# Side-chain swaps in a minibinder against a Bacillaceae STAS/SEC14 domain protein

The surface covered on this target, a STAS/SEC14 domain-containing protein from Bacillaceae, consisted of two helical stretches and the loops beside them, with a mix of nonpolar, polar and charged residues. The binder was a helical miniprotein of 91 residues.

Target sequence: MWDVKIVDTKNHIIYLKWAGLVKPREVGEANNKLAECIDQLGSRFDMVVDMAELKVWTPETQQEIVKHQQWLIGAGLGKAAVVVNGAIAKMQLKRTAKESSHSNEHHFTSYEDAMAFLQKEAVV

Starting binder: NKEALKARARAIIAKMAKMAADPDPEDPDADERFYAAALEYSDVMSELEAVKGEEDDEIDEEFLDQFTRAMYGYFYKMRRKRRALRRRLGQ

Co-folded model of the target and the binder:
């Protein structure tokens, strides 16, 4: 399951949610909605990635996530604040970070802390 | 109980390893059964994390290695079997 929306138009923050078991098709569907949000903002953006309800993703989904992250970087992604609580999801994310070129990823256990981080850093 | 959760986690991995050893590409429910076990494992490991101490970090890596091996084993073997089946059927 996924959800995508703009949660802070002023600070250019896009919300992305992954929950339960994520299938490869769902990554493509989320990318379509992300493209709409990016076009609406028209410039660089940061993301809060809500994985608090993510339990696991399959090896095929992990392959699509790497492509998804590369695409987002090319589309103007700055900081990613990731909310993660599931033990397997934390471990998968930790290992997946080595596979992607995405180095501006910050991990949190609460949505509020992730949003505060992005909103504080946006005050330049 | 920590030891009960560890035993449960090992039982689920053994079940996943059995499914990954000889997956049936003609069974329409095979993926759902395998990933239901993977979801159960994720829940058990989250519960275990809630009761574990700091000394258990090495155990976490062993559990992740076993889980990853079962997940990738199932995925790649089933992919190979499905490709072979499609070739036999001319599709």
């Amino acid at each position: 399951m996924w959800d995508v929306k703009i949660v802070d138009t002023k600070n250019h923050i896009i919300y992305l949610k992954w929950a339960g078991l994520v299938k490869p098709r769902e990554v493509g569907e989320a990318n379509n909605k992300l493209a709409e949000c990016i076009d609406q903002l028209g410039s660089r953006f940061d993301m809060v990635v809500d994985m608090a309800e993510l339990k696991v993703w399959t090896p095929e989904t992990q392959q699509e996530i790497v492509k998804h992250q590369q695409w987002l970087i090319g589309a103007g992604l700055g900081k990613a604040a990731v909310v993660v609580n599931g033990a397997i999801a934390k471990m998968q994310l930790k290992r997946t970070a080595k596979e992607s070129s995405h180095s501006n990823e910050h991990h949190f256990t609460s949505y509020e802390d992730a949003m505060a981080f992005l909103q504080k850093e946006a005050v330049v | 109980n920590k030891e009960a959760l560890k035993a449960r986690a090992r039982a689920i991995i053994a079940k996943m390893a059995k499914m990954a050893a000889d997956p049936d590409p003609e069974d329409p429910d095979a993926d759902e059964r395998f990933y239901a076990a993977a979801l159960e494992y994720s829940d058990v490991m989250s519960e275990l994390e809630a009761v574990k101490g700091e000394e258990d970090d090495e155990i976490d890596e062993e559990f992740l290695d076993q889980f990853t091996r079962a997940m990738y084993g199932y995925f790649y073997k089933m992919r190979r079997k499905r490709r072979a089946l499609r070739r036999r059927l001319g599709q």

All structures were modelled, and every effect on binding is an estimate that has not been tested at the bench. Each variant was compared with the parent sequence, meaning the best design up to that point. The starting binder had no reliable placement on the target. Residues below belong to the binder unless marked as the target's.

## Ser42 to His

Swapping Ser42 to His in helix 2 was predicted to bind worse. Neither version docked convincingly, so contacts could not explain the difference.

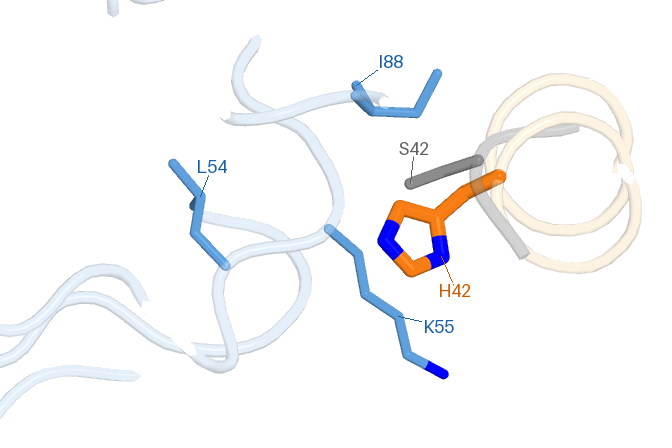
Ser42 to His, with the old side chain gray, the new one orange, and target Leu54, Lys55 and Ile88 blue. These views use one predicted model apiece and draw its polar contacts as dashes; the text goes by what most predictions agree on, which may be fewer bonds.

## Tyr72 to Ile

Tyr72 to Ile, in helix 3, left predicted binding about the same. The placement remained uncertain, and the start stayed as the parent sequence.

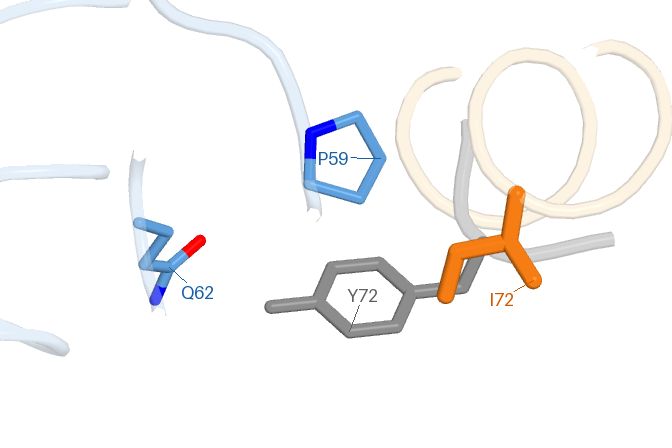
Tyr72 to Ile, with target Pro59 and Gln62.

## Ser42 to Thr and Ser46 to Asp

Together, Ser42 to Thr and Ser46 to Asp in helix 2 were predicted to bind better, and both were carried forward. The binder now had a defined position. Thr42 rested against target Ile88, while Asp46 formed a salt bridge with target Lys55 and a hydrogen bond to the backbone of target Ala87. Threonine's extra methyl plausibly suited the isoleucine, although neither swap was tested alone.

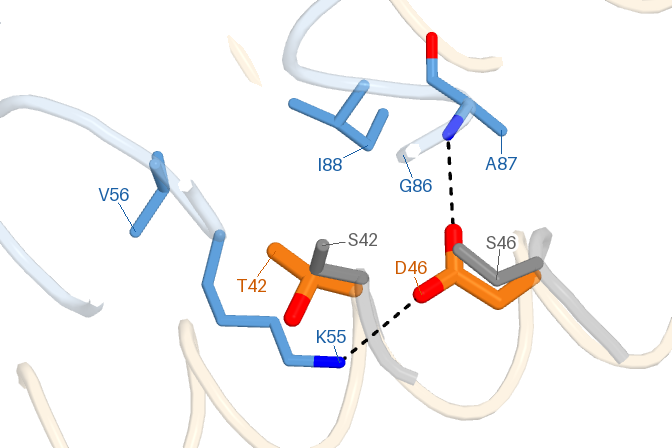
Ser42 to Thr and Ser46 to Asp, with target Lys55, Ala87 and Ile88.

## Tyr41 to Ile and Phe75 to Ser

Pairing Tyr41 to Ile in helix 2 with Phe75 to Ser in helix 3 made little difference to predicted binding, so the pair was not kept. Ile41 only grazed target Ile88, where the tyrosine had packed. Ser75 retained contact with target Pro59 and replaced packing against target Glu60 with a hydrogen bond, while Tyr76 lost its bond to target Gln63. Gains and losses may have cancelled.

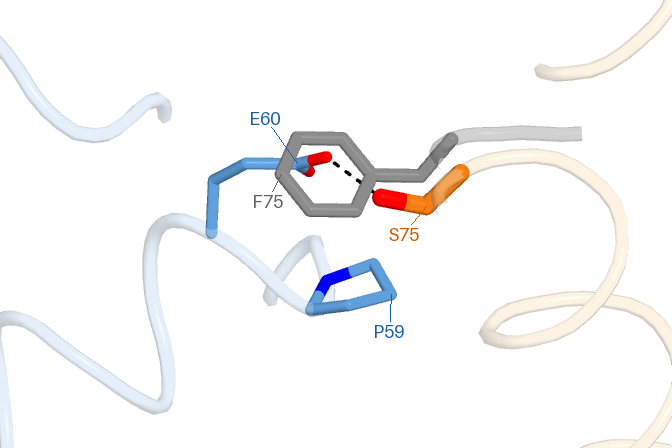
Phe75 to Ser, with target Pro59 and Glu60.

## Asp60 to Met

The Asp60 to Met variant, altered in helix 3, was predicted to bind better and became the parent sequence. Both side chains lay against target Met91, but a flexible nonpolar chain probably suited that neighbour better than a carboxylate. Glu61 also gained contact with target Met91, while Tyr76 lost its hydrogen bond to target Gln63.

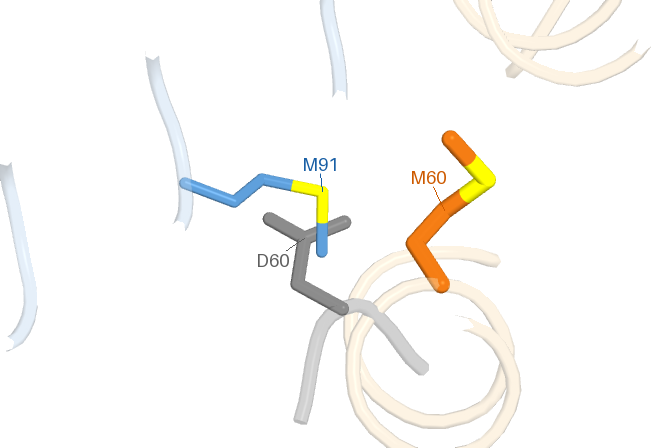
Asp60 to Met, with target Met91.

## Leu39 to Tyr and Thr42 to Tyr

With Leu39 to Tyr and Thr42 to Tyr in helix 2, predicted binding was far worse. Tyr39 kept leucine's contact with target Lys55 but lost target Val56. Tyr42 still met target Ile88 and hydrogen-bonded to the target backbone at Lys55 and Val56. However, the binder shifted, separating Tyr35 from target Thr58 and breaking the salt bridges from Asp43 to target Lys55 and from Glu49 to target Lys90. The rings may have been too bulky for the earlier arrangement.

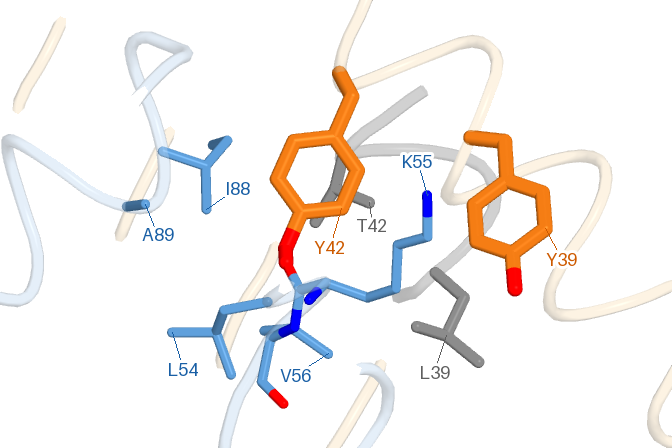
Leu39 to Tyr and Thr42 to Tyr, with target Lys55, Val56 and Ile88.

## Thr42 to Tyr and Asp46 to Val

Thr42 to Tyr combined with Asp46 to Val was also predicted to bind far worse. In the parent sequence these positions had engaged target Ile88 and the backbone of target Ala87, but this variant could not be placed reliably. Tyr42, common to both setbacks, was a reasonable suspect without being isolated.

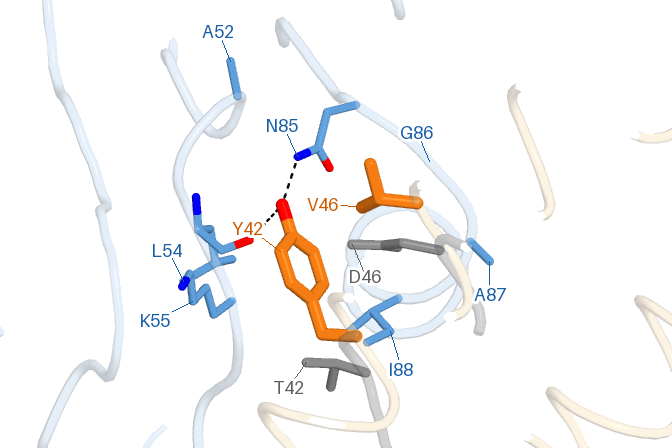
Thr42 to Tyr and Asp46 to Val, with target Lys55, Ala87 and Ile88.

## Asp46 to Leu and Phe75 to Ser

The variant carrying Asp46 to Leu and Phe75 to Ser was predicted to bind far better, making it the new parent sequence. Leu46 gave up the backbone hydrogen bond to target Ala87 and only brushed target Gly86. Glu49 now bonded to that backbone and packed against target Gly86, while Leu64 reached target Ala87. Ser75 again touched target Pro59 and hydrogen-bonded to target Glu60.

In exchange, Glu49 lost its salt bridge to target Lys90, and Glu61 lost its contacts with target Met91 and Arg95. Since leucine itself touched so little, the gain may have come from better seating of the helices, with credit unresolved between the swaps.

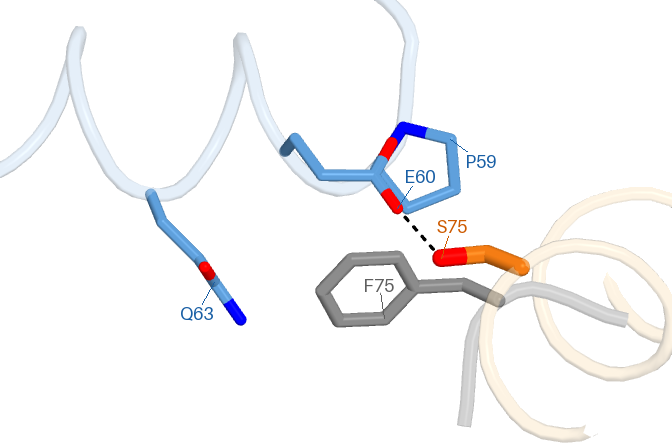
Phe75 to Ser, with target Pro59, Glu60 and Gln63.

## Met45 to Trp

Met45 to Trp, in helix 2, made predicted binding far worse. Tryptophan kept methionine's contact with target Ile88 and added target Ala87, and Tyr35, Thr68 and Met71 found new partners. Yet Tyr35 left target Leu21, Leu39 left target Val56, and Glu49 left target Gly86. The rigid indole probably disturbed the fit along helix 2.

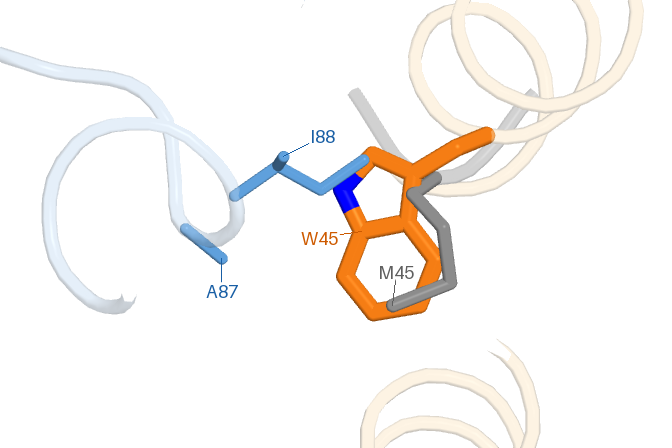
Met45 to Trp, with target Ala87 and Ile88.

## Leu39 to Lys and Thr42 to Ala

Leu39 to Lys with Thr42 to Ala was predicted to bind worse. Both new residues touched target Lys55, but position 39 lost target Leu21 and Val56, and positions 41 and 42 lost target Ile88. New contacts from Tyr35, Asp43 and Phe67 apparently did not compensate. Placing two lysines together may have added a penalty.

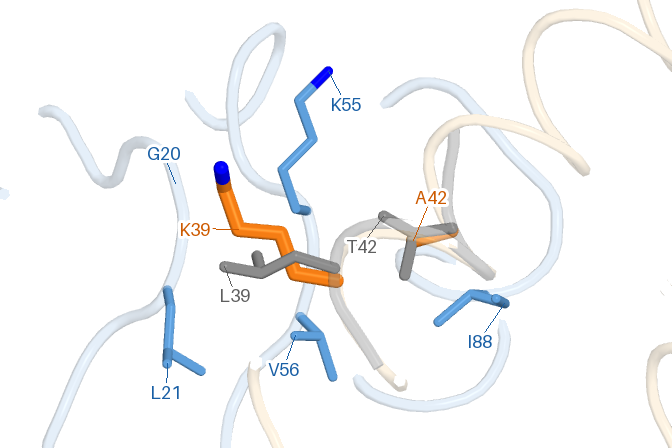
Leu39 to Lys and Thr42 to Ala, with target Leu21, Lys55, Val56 and Ile88.

## Asp43 to Ser and Glu49 to Gln

Predicted binding worsened with Asp43 to Ser and Glu49 to Gln, both in helix 2. Ser43 scarcely reached target Lys55, with which aspartate had formed a salt bridge. Gln49 kept the backbone hydrogen bond to target Ala87 and added one to target Asn85, so the missing charge pair seemed the likelier cause.

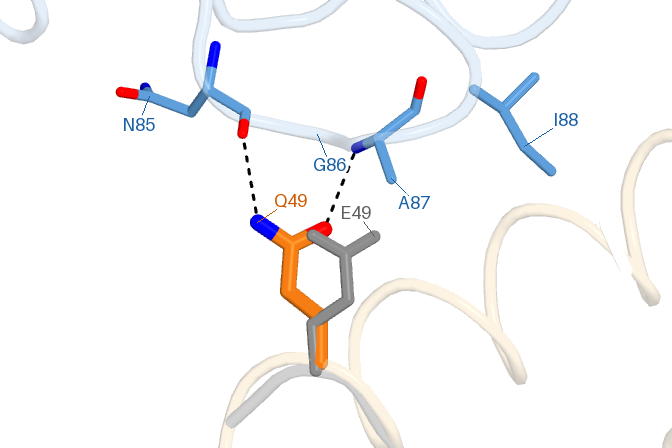
Glu49 to Gln, with target Asn85, Gly86 and Ala87.

## Tyr41 to Ile and Asp43 to Lys

Combining Tyr41 to Ile with Asp43 to Lys gave a variant predicted to bind far worse. Neither new residue held a consistent contact, so Tyr41's packing against target Ile88 and the salt bridge to target Lys55 were gone. Ile41 had been tolerated in an earlier pairing, which pointed tentatively to the charge reversal.

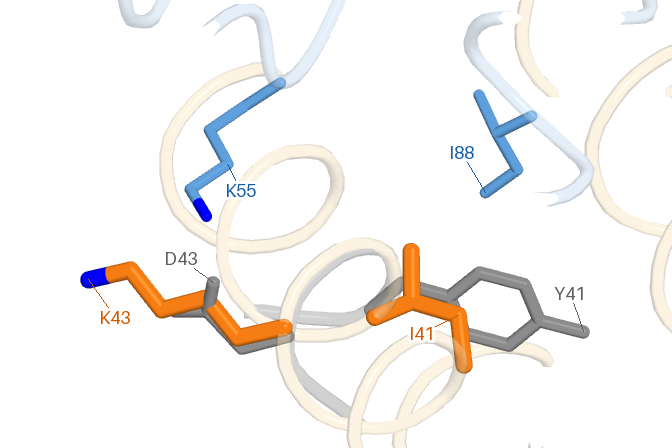
Tyr41 to Ile and Asp43 to Lys, with target Lys55 and Ile88.

## Leu39 to Glu

Leu39 to Glu was predicted to bind about as well as the parent sequence and was not adopted. Glutamate lost target Val56 but still lay against target Leu21 and Lys55, and Asp43 gained packing against that lysine. Glutamate's methylenes and favourable charge may have made up for the leucine.

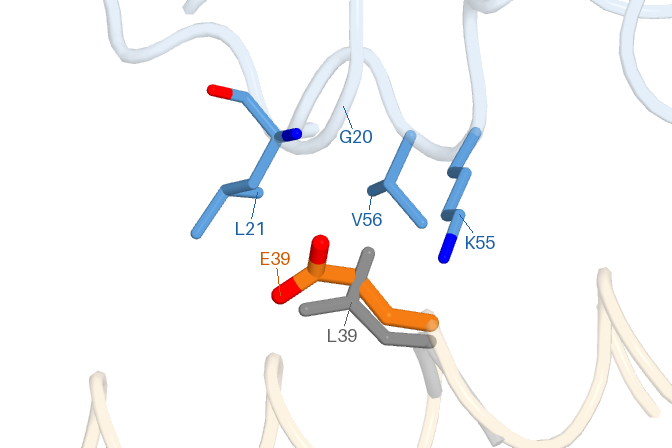
Leu39 to Glu, with target Leu21, Lys55 and Val56.

## Glu49 to Phe and Tyr72 to Leu

Far worse binding was predicted for Glu49 to Phe with Tyr72 to Leu, and no dependable docking remained. Glu49 had bonded to the backbone of target Ala87, while Tyr72 had lain against target Pro59 and Arg95 and hydrogen-bonded to target Gln62. Neither new side chain could supply such bonds, which may explain the result.

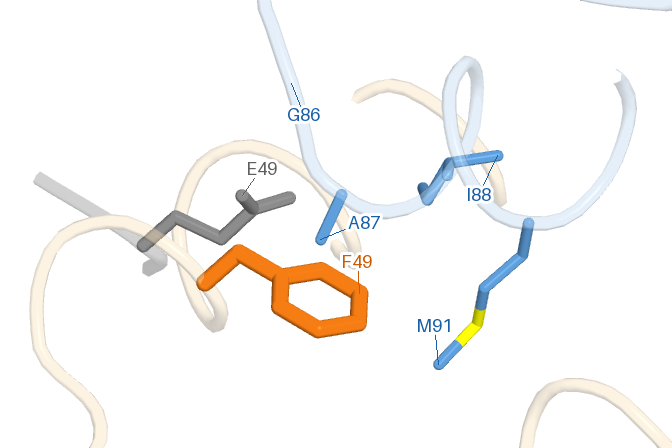
Glu49 to Phe, with target Gly86, Ala87, Ile88 and Met91.

## Tyr35 to Phe and Met71 to Glu

Tyr35 to Phe in helix 2 plus Met71 to Glu in helix 3 was predicted to bind far worse. Phe35 lost target Leu21 and Thr58 and merely skimmed target Val56. Glu71 traded packing against target Pro59 for glancing contacts along target Val56 to Pro59. An unpaired charge there may have been costly, as may the loss of the tyrosine hydroxyl.

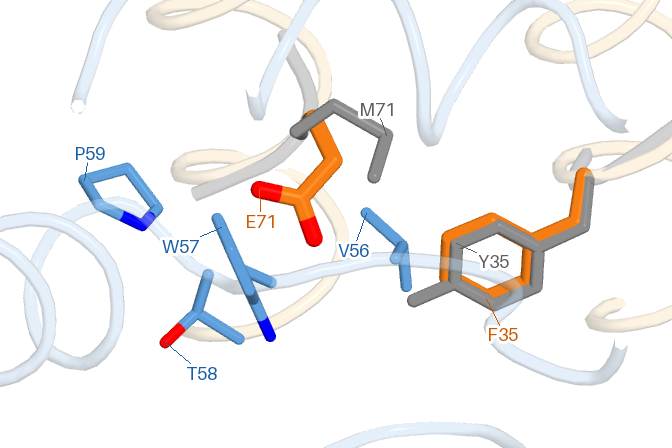
Tyr35 to Phe and Met71 to Glu, with the old binder overlaid on the new pose beside target Val56, Trp57, Thr58 and Pro59.

## Glu49 to Arg and Arg79 to Glu

The charge reversals Glu49 to Arg and Arg79 to Glu were predicted to bind far worse and left the placement uncertain. Arg79, in helix 3, had made only faint contact with target Glu60 and Gln63, so losing Glu49 may have mattered more, though repulsion between Glu79 and target Glu60 was also possible.

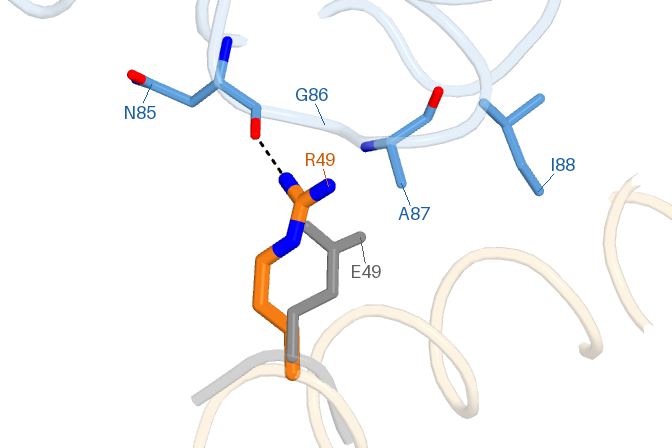
Glu49 to Arg, with target Asn85, Gly86, Ala87 and Ile88.

## Ser75 to Lys

Ser75 to Lys worsened predicted binding. Lysine lay against target Pro59 and Glu60 but lacked serine's hydrogen bond to the glutamate and formed no salt bridge. A well-placed hydroxyl apparently counted for more than a nearby opposite charge.

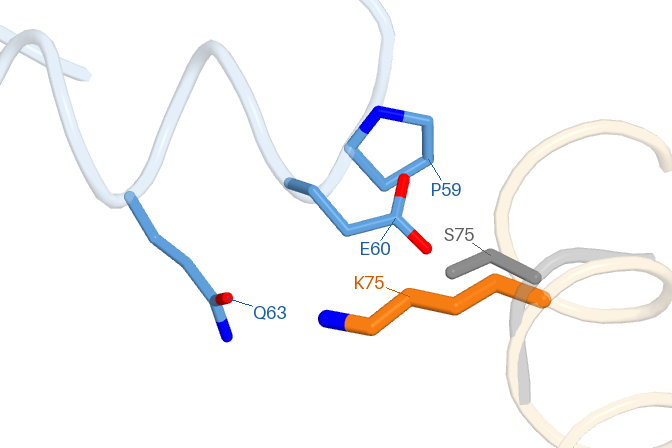
Ser75 to Lys, with target Pro59, Glu60 and Gln63.

## The resulting design and the target's preferences

The best design came from the Asp46 to Leu and Phe75 to Ser variant. It differed from the start by Ser42 to Thr, Ser46 to Leu, Asp60 to Met and Phe75 to Ser, and was predicted to bind far better, with a confidently modelled interface.

Final binder: NKEALKARARAIIAKMAKMAADPDPEDPDADERFYAAALEYTDVMLELEAVKGEEDDEIMEEFLDQFTRAMYGYSYKMRRKRRALRRRLGQ

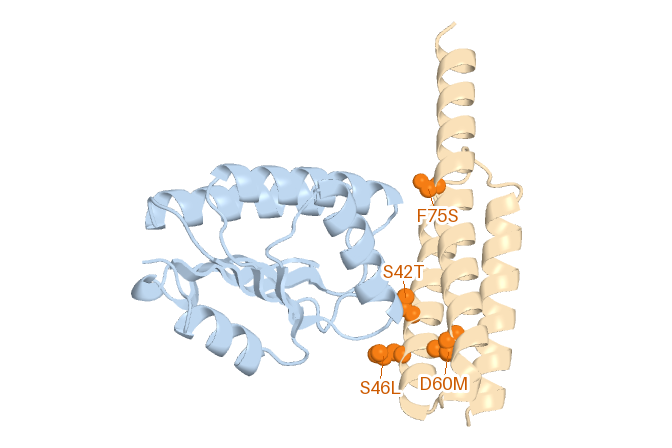
The final complex, with the target pale blue, the binder pale orange and side chains that differ from the start as orange spheres.

The predictions favoured nonpolar cover for target Ile88, supplied by Tyr41, Thr42, Met45, Leu64 and Phe67, and for target Pro59, from Met71 and Tyr72. Tyr35 and Leu39 covered target Leu21, with glutamate tolerated at 39. Around this packing, they favoured an acid at 43 for target Lys55, a hydrogen-bonding side chain at 49 for the backbone of target Ala87, and hydroxyls at 72 and 75 for target Gln62 and Glu60. Methionine was preferred to aspartate at 60, although neither it nor Leu46 was a main contact in the final model.

They disfavoured tryptophan at 45, lysine at 75 and rings at 42. On the less certain evidence of paired swaps, they also argued against removing the acid at 43, putting phenylalanine or arginine at 49, or placing glutamate at 71.